Antibody Fv variants against a bacterial mRNA interferase

The target is a bacterial mRNA interferase: MVLSKMLNKGDICLVNFNPAKKDEIGKLRPAIILSDNQDSTIFATVVVVPLSSLVIEDNQPYRYFISKRQALEKDSDACIYEIRSLSKSRVGDKIGSVTSSELEDIRQALCDLL

The starting Fv, with its heavy chain (HC) and light chain (LC) each numbered sequentially, is: VH: EVQLVQSGAEVKKPGASVKVSCKASGYTFTEYDMHWVRQAPGQGLEWIGYIMIDFVYTTYRRKFQGRVTMTADTSTSTVYMELSSLRSEDTAVYYCAREILYDEDEPPDDYWGQGTLVTVSS VL: DVQVTQSPSSLSASVGDRVTITCRSSQSIPENNGMTLLSWYLHKPGKAPQLLIYEISNRFSGVPDRFSGSGSGTDFTLTISSLQPEDFATYYCQQDLPSPWTFGQGTKVEIK

Computed backbone of the complex, before any changes:
């Protein structure tokens, strides 16, 4: 028996966004896992926010700055407006993590888009 | 007119290293990842790894981990694959291949370099 | 990782024959927005591999109608309905999801 990959809220993982609709991110890219462990064990999907290596200043709440860390070698933006749910099978290696403070800021940015 | 042009054939001795280049043109270099695939004589296609150029991130097949290094030079739009500690079984044609982006509304594109023969002989 | 295995490893056929090559994955290939990224490539000596079929059954640009793909779950098939002299090559199935790329071991098609 093989269990689903355990994904922790705040992990930065490589995620396969292929295929995608036009104007969506459609390639393998770093993303932040936003689902908690309970949601991940209940559903076959997880909620993610993709990263972009193009950093745009003063574009909140649409983008949130994530400094380089662990195996993420480029300063990046979390693309809040690109949040989506996708299959756990698309999630690859963990390459870093965000802090609890960064997670709260991302939640706030999501709320601000509403 | 997307083109991927690879460096010329190489002959190496066991234990040496080889660095193959793949120069890209006709598209925005950082928008597509680059894969490397090889075929040894009498063998099938074997994926070696890829480089995510915009994030400077690499993933290698486990058997090559520790022996392969992929890099990119955005000023020349060139990807490099270096394989060290060469053995006779590393004799192969090495290809670079651009990542395929699938779009529900548009058919994909398929672009490969012409291949680089690396011969490892004593 | 998903592994893919082809059969047969080689075959010999005459022009006009129907040729069938199978590909079996070690586990079901996950769908992605309704797409299963299982592809078929053609490889001739001295040339780079060429995409023939993507997403199980879609012909790549310029690929003749005699090539078709089918399958689901773990079992996939490439069919050449009427083999032509230019079709001698080695054919590979390939999966792209999940990463990394995985190729079958290849099927060499020889023309009698």

All structures and binding effects here are computed predictions, and none has been measured.

Design 1 changes LC Pro100, a CDR-L3 residue with no steady target contact, to Lys. Is this expected to weaken or strengthen binding?

Prediction: It strengthens binding, and this design becomes the parent sequence. The lysine finds no steady partner in this model either, and LC Leu97 loses its contact with target Asn16, so the contacts do not explain the gain.

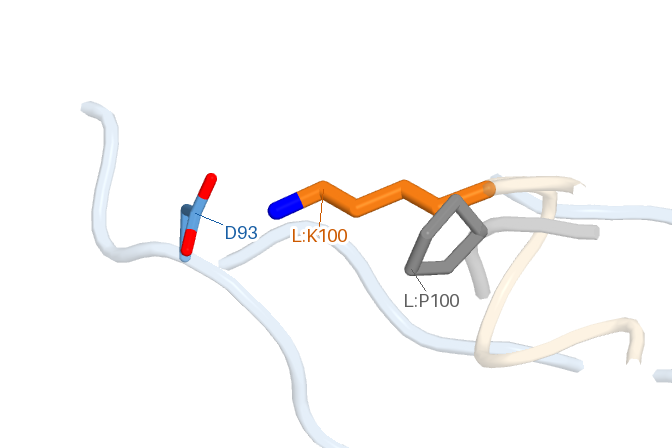
LC Pro100 to Lys near target Asp93, with the old side chain gray, the new one orange and the target blue. In every panel, a dashed line is a polar contact in that particular model; the description keeps to bonds found in a majority of the models.

Design 2 combines HC Met52 to Arg with LC Pro98 to Leu. The methionine, in CDR-H2, rests against target Leu28 and Arg29, while the proline, in CDR-L3, grazes target Asn16 and Leu28. Should you prioritize this pair when choosing binders to make?

Prediction: No, deprioritize it; binding falls sharply, and the parent sequence stays. The Fv cannot be placed reliably on the target. An arginine beside target Arg29 may be repelled, but this design cannot separate the two mutations.

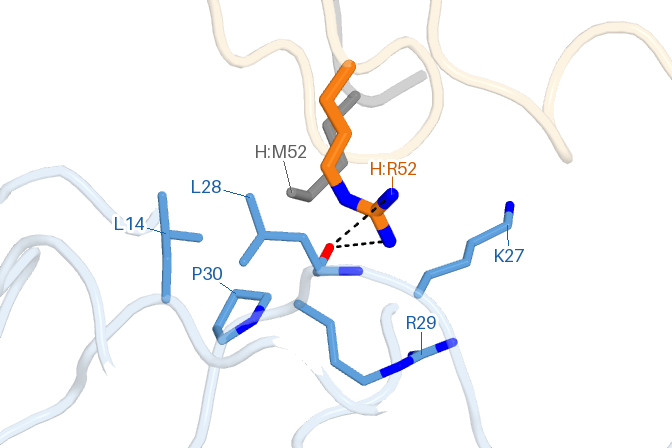
HC Met52 to Arg, with target Leu14, Lys27, Leu28, Arg29 and Pro30.

Design 3 changes HC Asp54 to Asn in CDR-H2, where the aspartate lightly touches target Lys27, Arg29, Ser53 and Lys74. Would this make the binder better?

Prediction: Probably not; it looks far worse and is dropped. No dependable bound structure emerges. Asparagine keeps the size but removes the negative charge, which suggests that charge matters beside these basic target residues even when direct contact is slight.

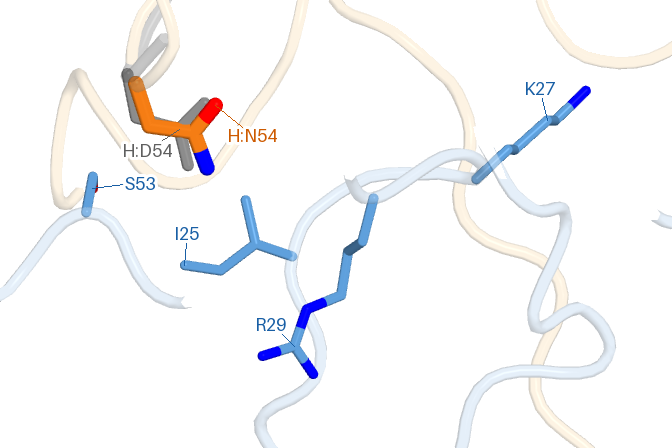
HC Asp54 to Asn, with target Ile25, Lys27, Arg29 and Ser53.

Design 4 changes LC Gly34 to Ala in CDR-L1, where the glycine just reaches target Arg90. What does this do to modelled affinity?

Prediction: It leaves it about unchanged, and the parent sequence keeps glycine. Alanine only brushes target Pro19 and Arg90, so its methyl group probably buries too little surface to matter.

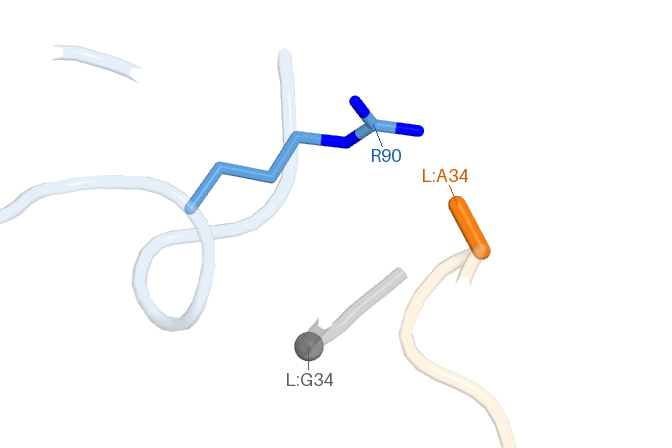
LC Gly34 to Ala near target Arg90, with the old binder overlaid on the new pose.

Design 5 changes HC Asp54 to Arg, replacing the aspartate that skims target Lys27, Arg29, Ser53 and Lys74. Does computed binding weaken or strengthen?

Prediction: It weakens greatly, so aspartate stays. The model settles on no convincing complex. A long, positive side chain is likely to be both crowded and repelled among the target's lysines and arginine.

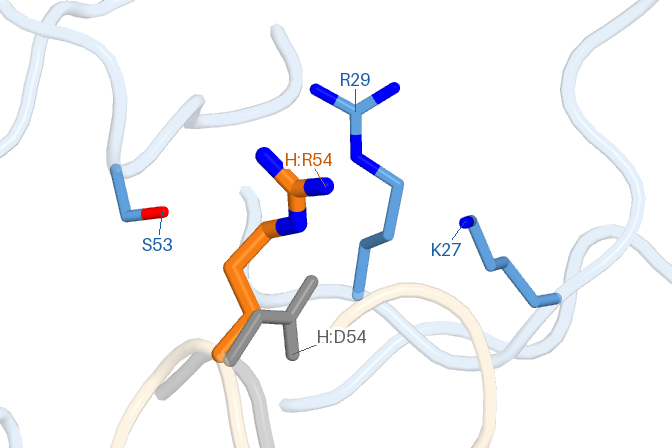
HC Asp54 to Arg, with target Lys27, Arg29 and Ser53.

Design 6 changes HC Met52, which lies against target Leu28 and Arg29, to Asp. Does this mutation deserve priority?

Prediction: No; binding falls steeply, and the mutation is discarded. There is no trustworthy structure to inspect. Although target Arg29 is nearby, a short, charged side chain probably cannot replace methionine's nonpolar contact with target Leu28, and it would be costly to bury.

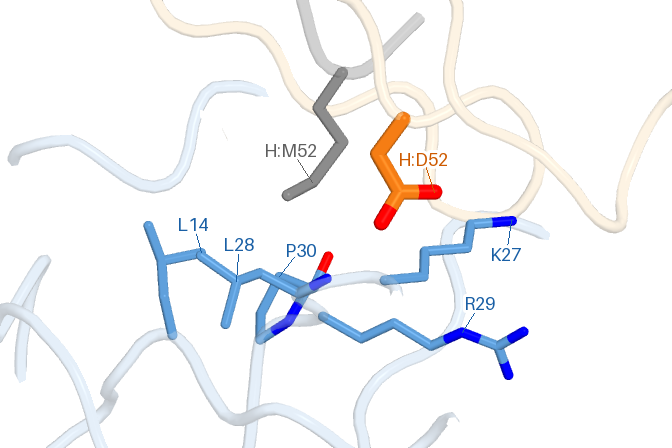
HC Met52 to Asp, with target Leu14, Lys27, Leu28, Arg29 and Pro30.

Design 7 changes HC Met52 to Leu, at the same contact with target Leu28 and Arg29. Would this improve the binder?

Prediction: Probably, yes, and it becomes the parent sequence. Leucine holds the contact with target Leu28 but not Arg29. Elsewhere, HC Asp105 gains a salt bridge to target Lys21, and HC Tyr102 stops packing against target Asn18. The position seems to prefer a hydrophobic side chain, and leucine may supply one with less flexibility than methionine.

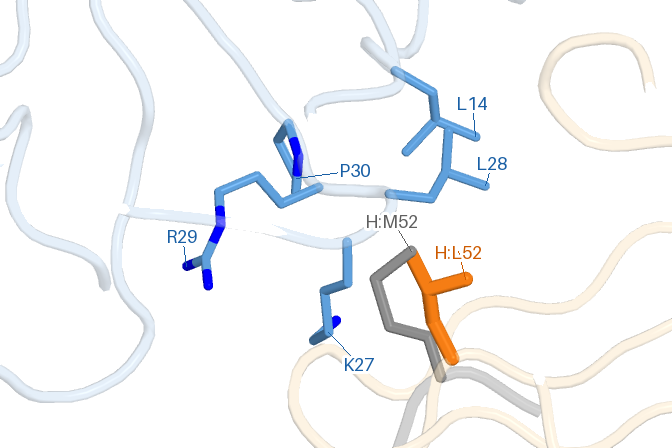
HC Met52 to Leu, with target Leu14, Lys27, Leu28, Arg29 and Pro30.

Design 8 changes HC Phe55 to Leu in CDR-H2. The ring nestles among target Pro30, Leu51, Ser52, Ser53 and Leu72. What happens to predicted affinity?

Prediction: It drops a long way, so phenylalanine stays. The Fv's position on the target becomes uncertain. Leucine is also hydrophobic, so the site probably depends on the size and flat shape of the ring.

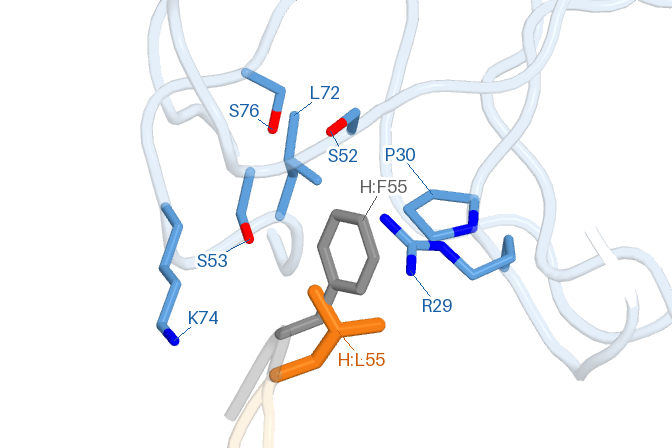
HC Phe55 to Leu, with target Arg29, Pro30, Ser52, Ser53, Leu72, Lys74 and Ser76.

Design 9 changes HC Ile100 to Glu in CDR-H3, where the isoleucine's backbone hydrogen-bonds to target Asn18. Is binding expected to weaken or strengthen?

Prediction: It weakens, and the parent sequence stands. Glutamate makes only glancing contact with target Asn18. HC Tyr102 trades its backbone hydrogen bond to that residue for packing, HC Asp103 loses a hydrogen bond to the backbone of target Lys22, and HC Leu52 leaves target Leu28. Although HC Glu104 gains contact with target Pro19, another negative charge may unsettle this already acidic loop.

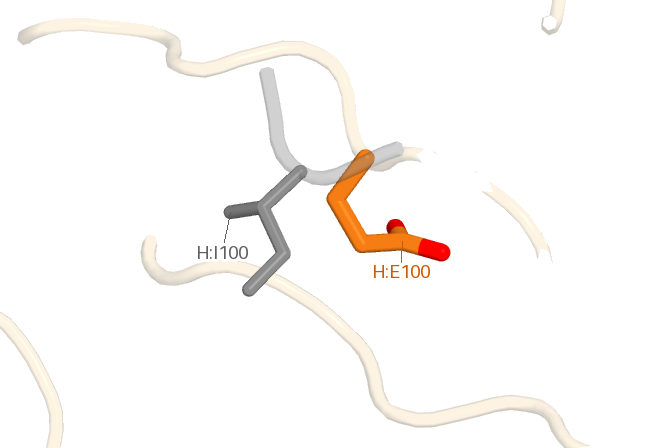
HC Ile100 to Glu, with no target residue near enough to be drawn.

Design 10 combines HC Asp54 to Glu with HC Phe55 to Val. In the parent sequence, the aspartate forms a salt bridge with target Lys27, and the ring contacts target Pro30, Leu51, Ser52, Ser53 and Leu72. Should you prioritize this pair?

Prediction: No; binding falls heavily, and neither mutation is kept. No reliable binding mode is found. Losing the ring could be enough, as design 8 suggests, so the effect of lengthening the acid remains unknown.

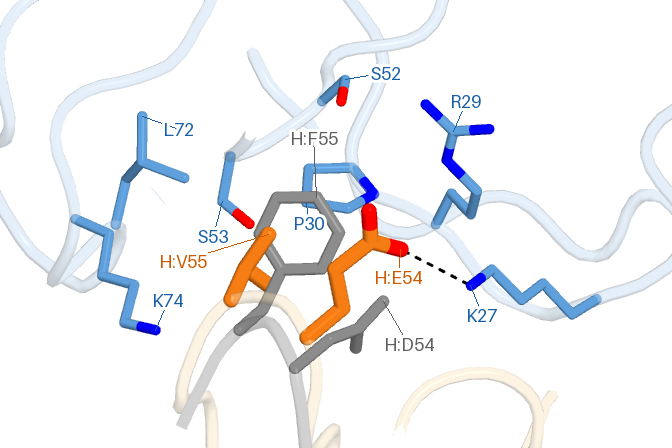
HC Asp54 to Glu and HC Phe55 to Val, with target Lys27, Arg29, Pro30, Ser52, Ser53, Leu72 and Lys74.

Design 11 changes HC Tyr57 to Thr in CDR-H2, where the tyrosine lies across target Leu14 and Ile95. Would this make a better binder?

Prediction: Probably not; it looks worse, and tyrosine stays. Threonine still meets target Leu14 but loses Ile95, while HC Tyr102 regains packing against target Asn18. The smaller side chain appears too short to cover both hydrophobic residues.

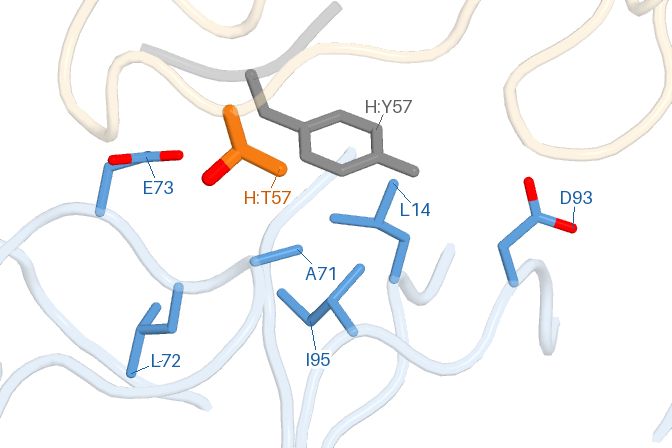
HC Tyr57 to Thr, with target Leu14, Ala71, Leu72, Glu73, Asp93 and Ile95.

Design 12 combines HC Leu101 to Arg with LC Pro98 to Leu. HC Leu101, in CDR-H3, leans on target Lys27, and LC Pro98 now sits against target Asn16 and Arg90. What does the pair do to computed affinity?

Prediction: It raises it, and both mutations enter the parent sequence. HC Arg101 still lies against target Lys27, and LC Leu98 retains only target Arg90. HC Ile100 and Tyr102 lose their backbone hydrogen bonds to target Asn18, and the tyrosine also loses its packing against target Pro19. These contacts do not account for the gain, and neither mutation can be credited alone. Since LC Leu98 is tolerated here, HC Arg52 seems the likelier problem in design 2.

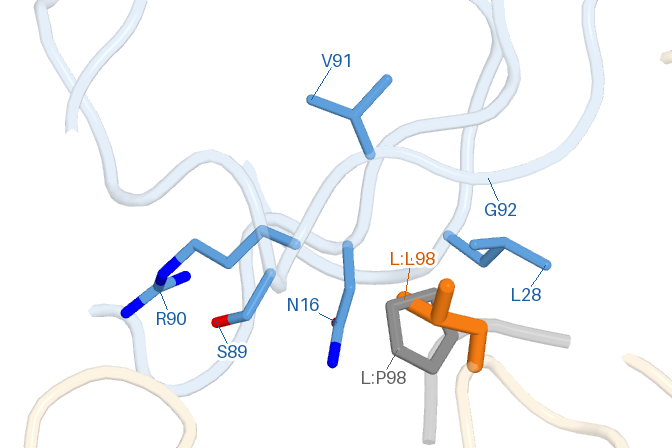
LC Pro98 to Leu, with target Asn16, Leu28, Ser89, Arg90, Val91 and Gly92.

Design 13 changes LC Met35 to Ser in CDR-L1, where the methionine rests on target Pro19. Does modelled binding weaken or strengthen?

Prediction: Neither; it is about steady, and methionine is retained. Serine has no lasting target contact, while LC Pro30 gains one with target Ser89. The methionine's contact may be worth little, or the new one may offset its loss.

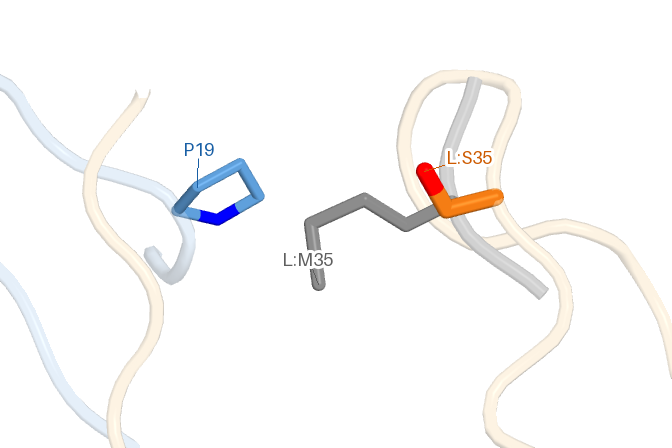
LC Met35 to Ser beside target Pro19.

Design 14 combines HC Tyr102 to Arg with HC Asp105 to Tyr in CDR-H3. The tyrosine grazes target Asn18, Pro19 and Ala20, while the aspartate contacts target Lys21 and hydrogen-bonds to the backbone of target Lys22. Is this pair worth prioritizing?

Prediction: No; binding falls, and the parent sequence is unchanged. HC Arg102 forms a backbone-to-backbone hydrogen bond with target Ala20. HC Tyr105 and Asp103 lie against target Lys21, but the bond to target Lys22 is gone. Making the loop less negative beside these lysines may hurt, though neither mutation is tested alone.

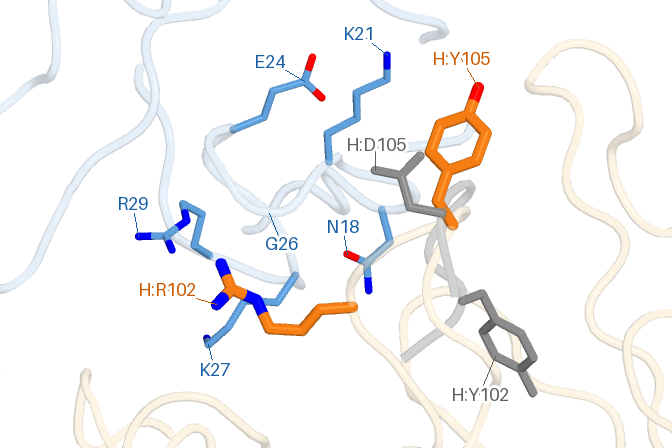
HC Tyr102 to Arg and HC Asp105 to Tyr near target Asn18, Lys21, Glu24, Gly26, Lys27 and Arg29, with the old binder overlaid on the new pose.

Design 15 combines HC Glu106 to Phe with LC Met35 to Asn. The glutamate, in CDR-H3, forms a salt bridge with target Lys22, and the methionine touches target Pro19. Would the pair improve the binder?

Prediction: Probably not; it looks about the same and is not carried forward. Phenylalanine packs against target Lys22, asparagine brushes target Asn16, Asn18 and Arg90, and LC Asn33 loses contact with target Arg90. Packing along the lysine may make up for the salt bridge, although the two mutations could also offset each other.

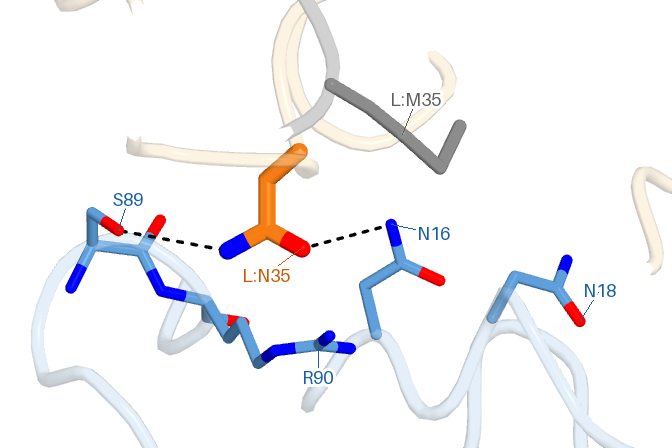
LC Met35 to Asn near target Asn16, Asn18, Ser89 and Arg90, with the old binder overlaid on the new pose.

The best of the series is design 12, which carries HC Met52 to Leu, HC Leu101 to Arg, LC Pro98 to Leu and LC Pro100 to Lys. It ranks far above the start, and its interface is predicted with moderate confidence.

Its sequence is: VH: EVQLVQSGAEVKKPGASVKVSCKASGYTFTEYDMHWVRQAPGQGLEWIGYILIDFVYTTYRRKFQGRVTMTADTSTSTVYMELSSLRSEDTAVYYCAREIRYDEDEPPDDYWGQGTLVTVSS VL: DVQVTQSPSSLSASVGDRVTITCRSSQSIPENNGMTLLSWYLHKPGKAPQLLIYEISNRFSGVPDRFSGSGSGTDFTLTISSLQPEDFATYYCQQDLLSKWTFGQGTKVEIK

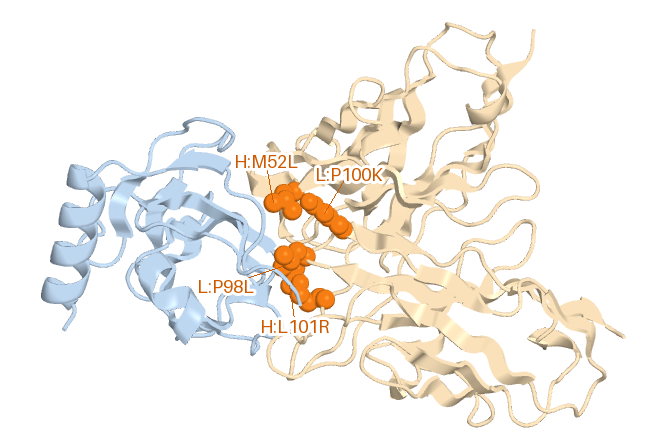
The whole final complex, with the target pale blue, the binder pale orange and the side chains that differ from the start as orange spheres.

Against this target, the predictions favor a binder anchored by CDR-H2. They call for a hydrophobic side chain at HC 52 against target Leu28, with leucine the best tried, and HC Asp54 beside target Lys27. They also favor aromatic rings, with HC Phe55 among target Pro30, Leu51 and Leu72, and HC Tyr57 spanning target Leu14 and Ile95.

Around that anchor, the favored model sets the acidic HC Glu104, Asp105 and Glu106 against target Lys21 and Lys22, and LC Lys100 forms a salt bridge with target Asp93. HC Arg101 and LC Leu98 are favored as a pair, while LC 34, LC 35 and HC 106 appear tolerant of the mutations tried. The predictions argue against a charge at HC 52, loss of the negative charge at HC 54, smaller side chains at HC 55 or 57, glutamate at HC 100, and HC Arg102 combined with HC Tyr105.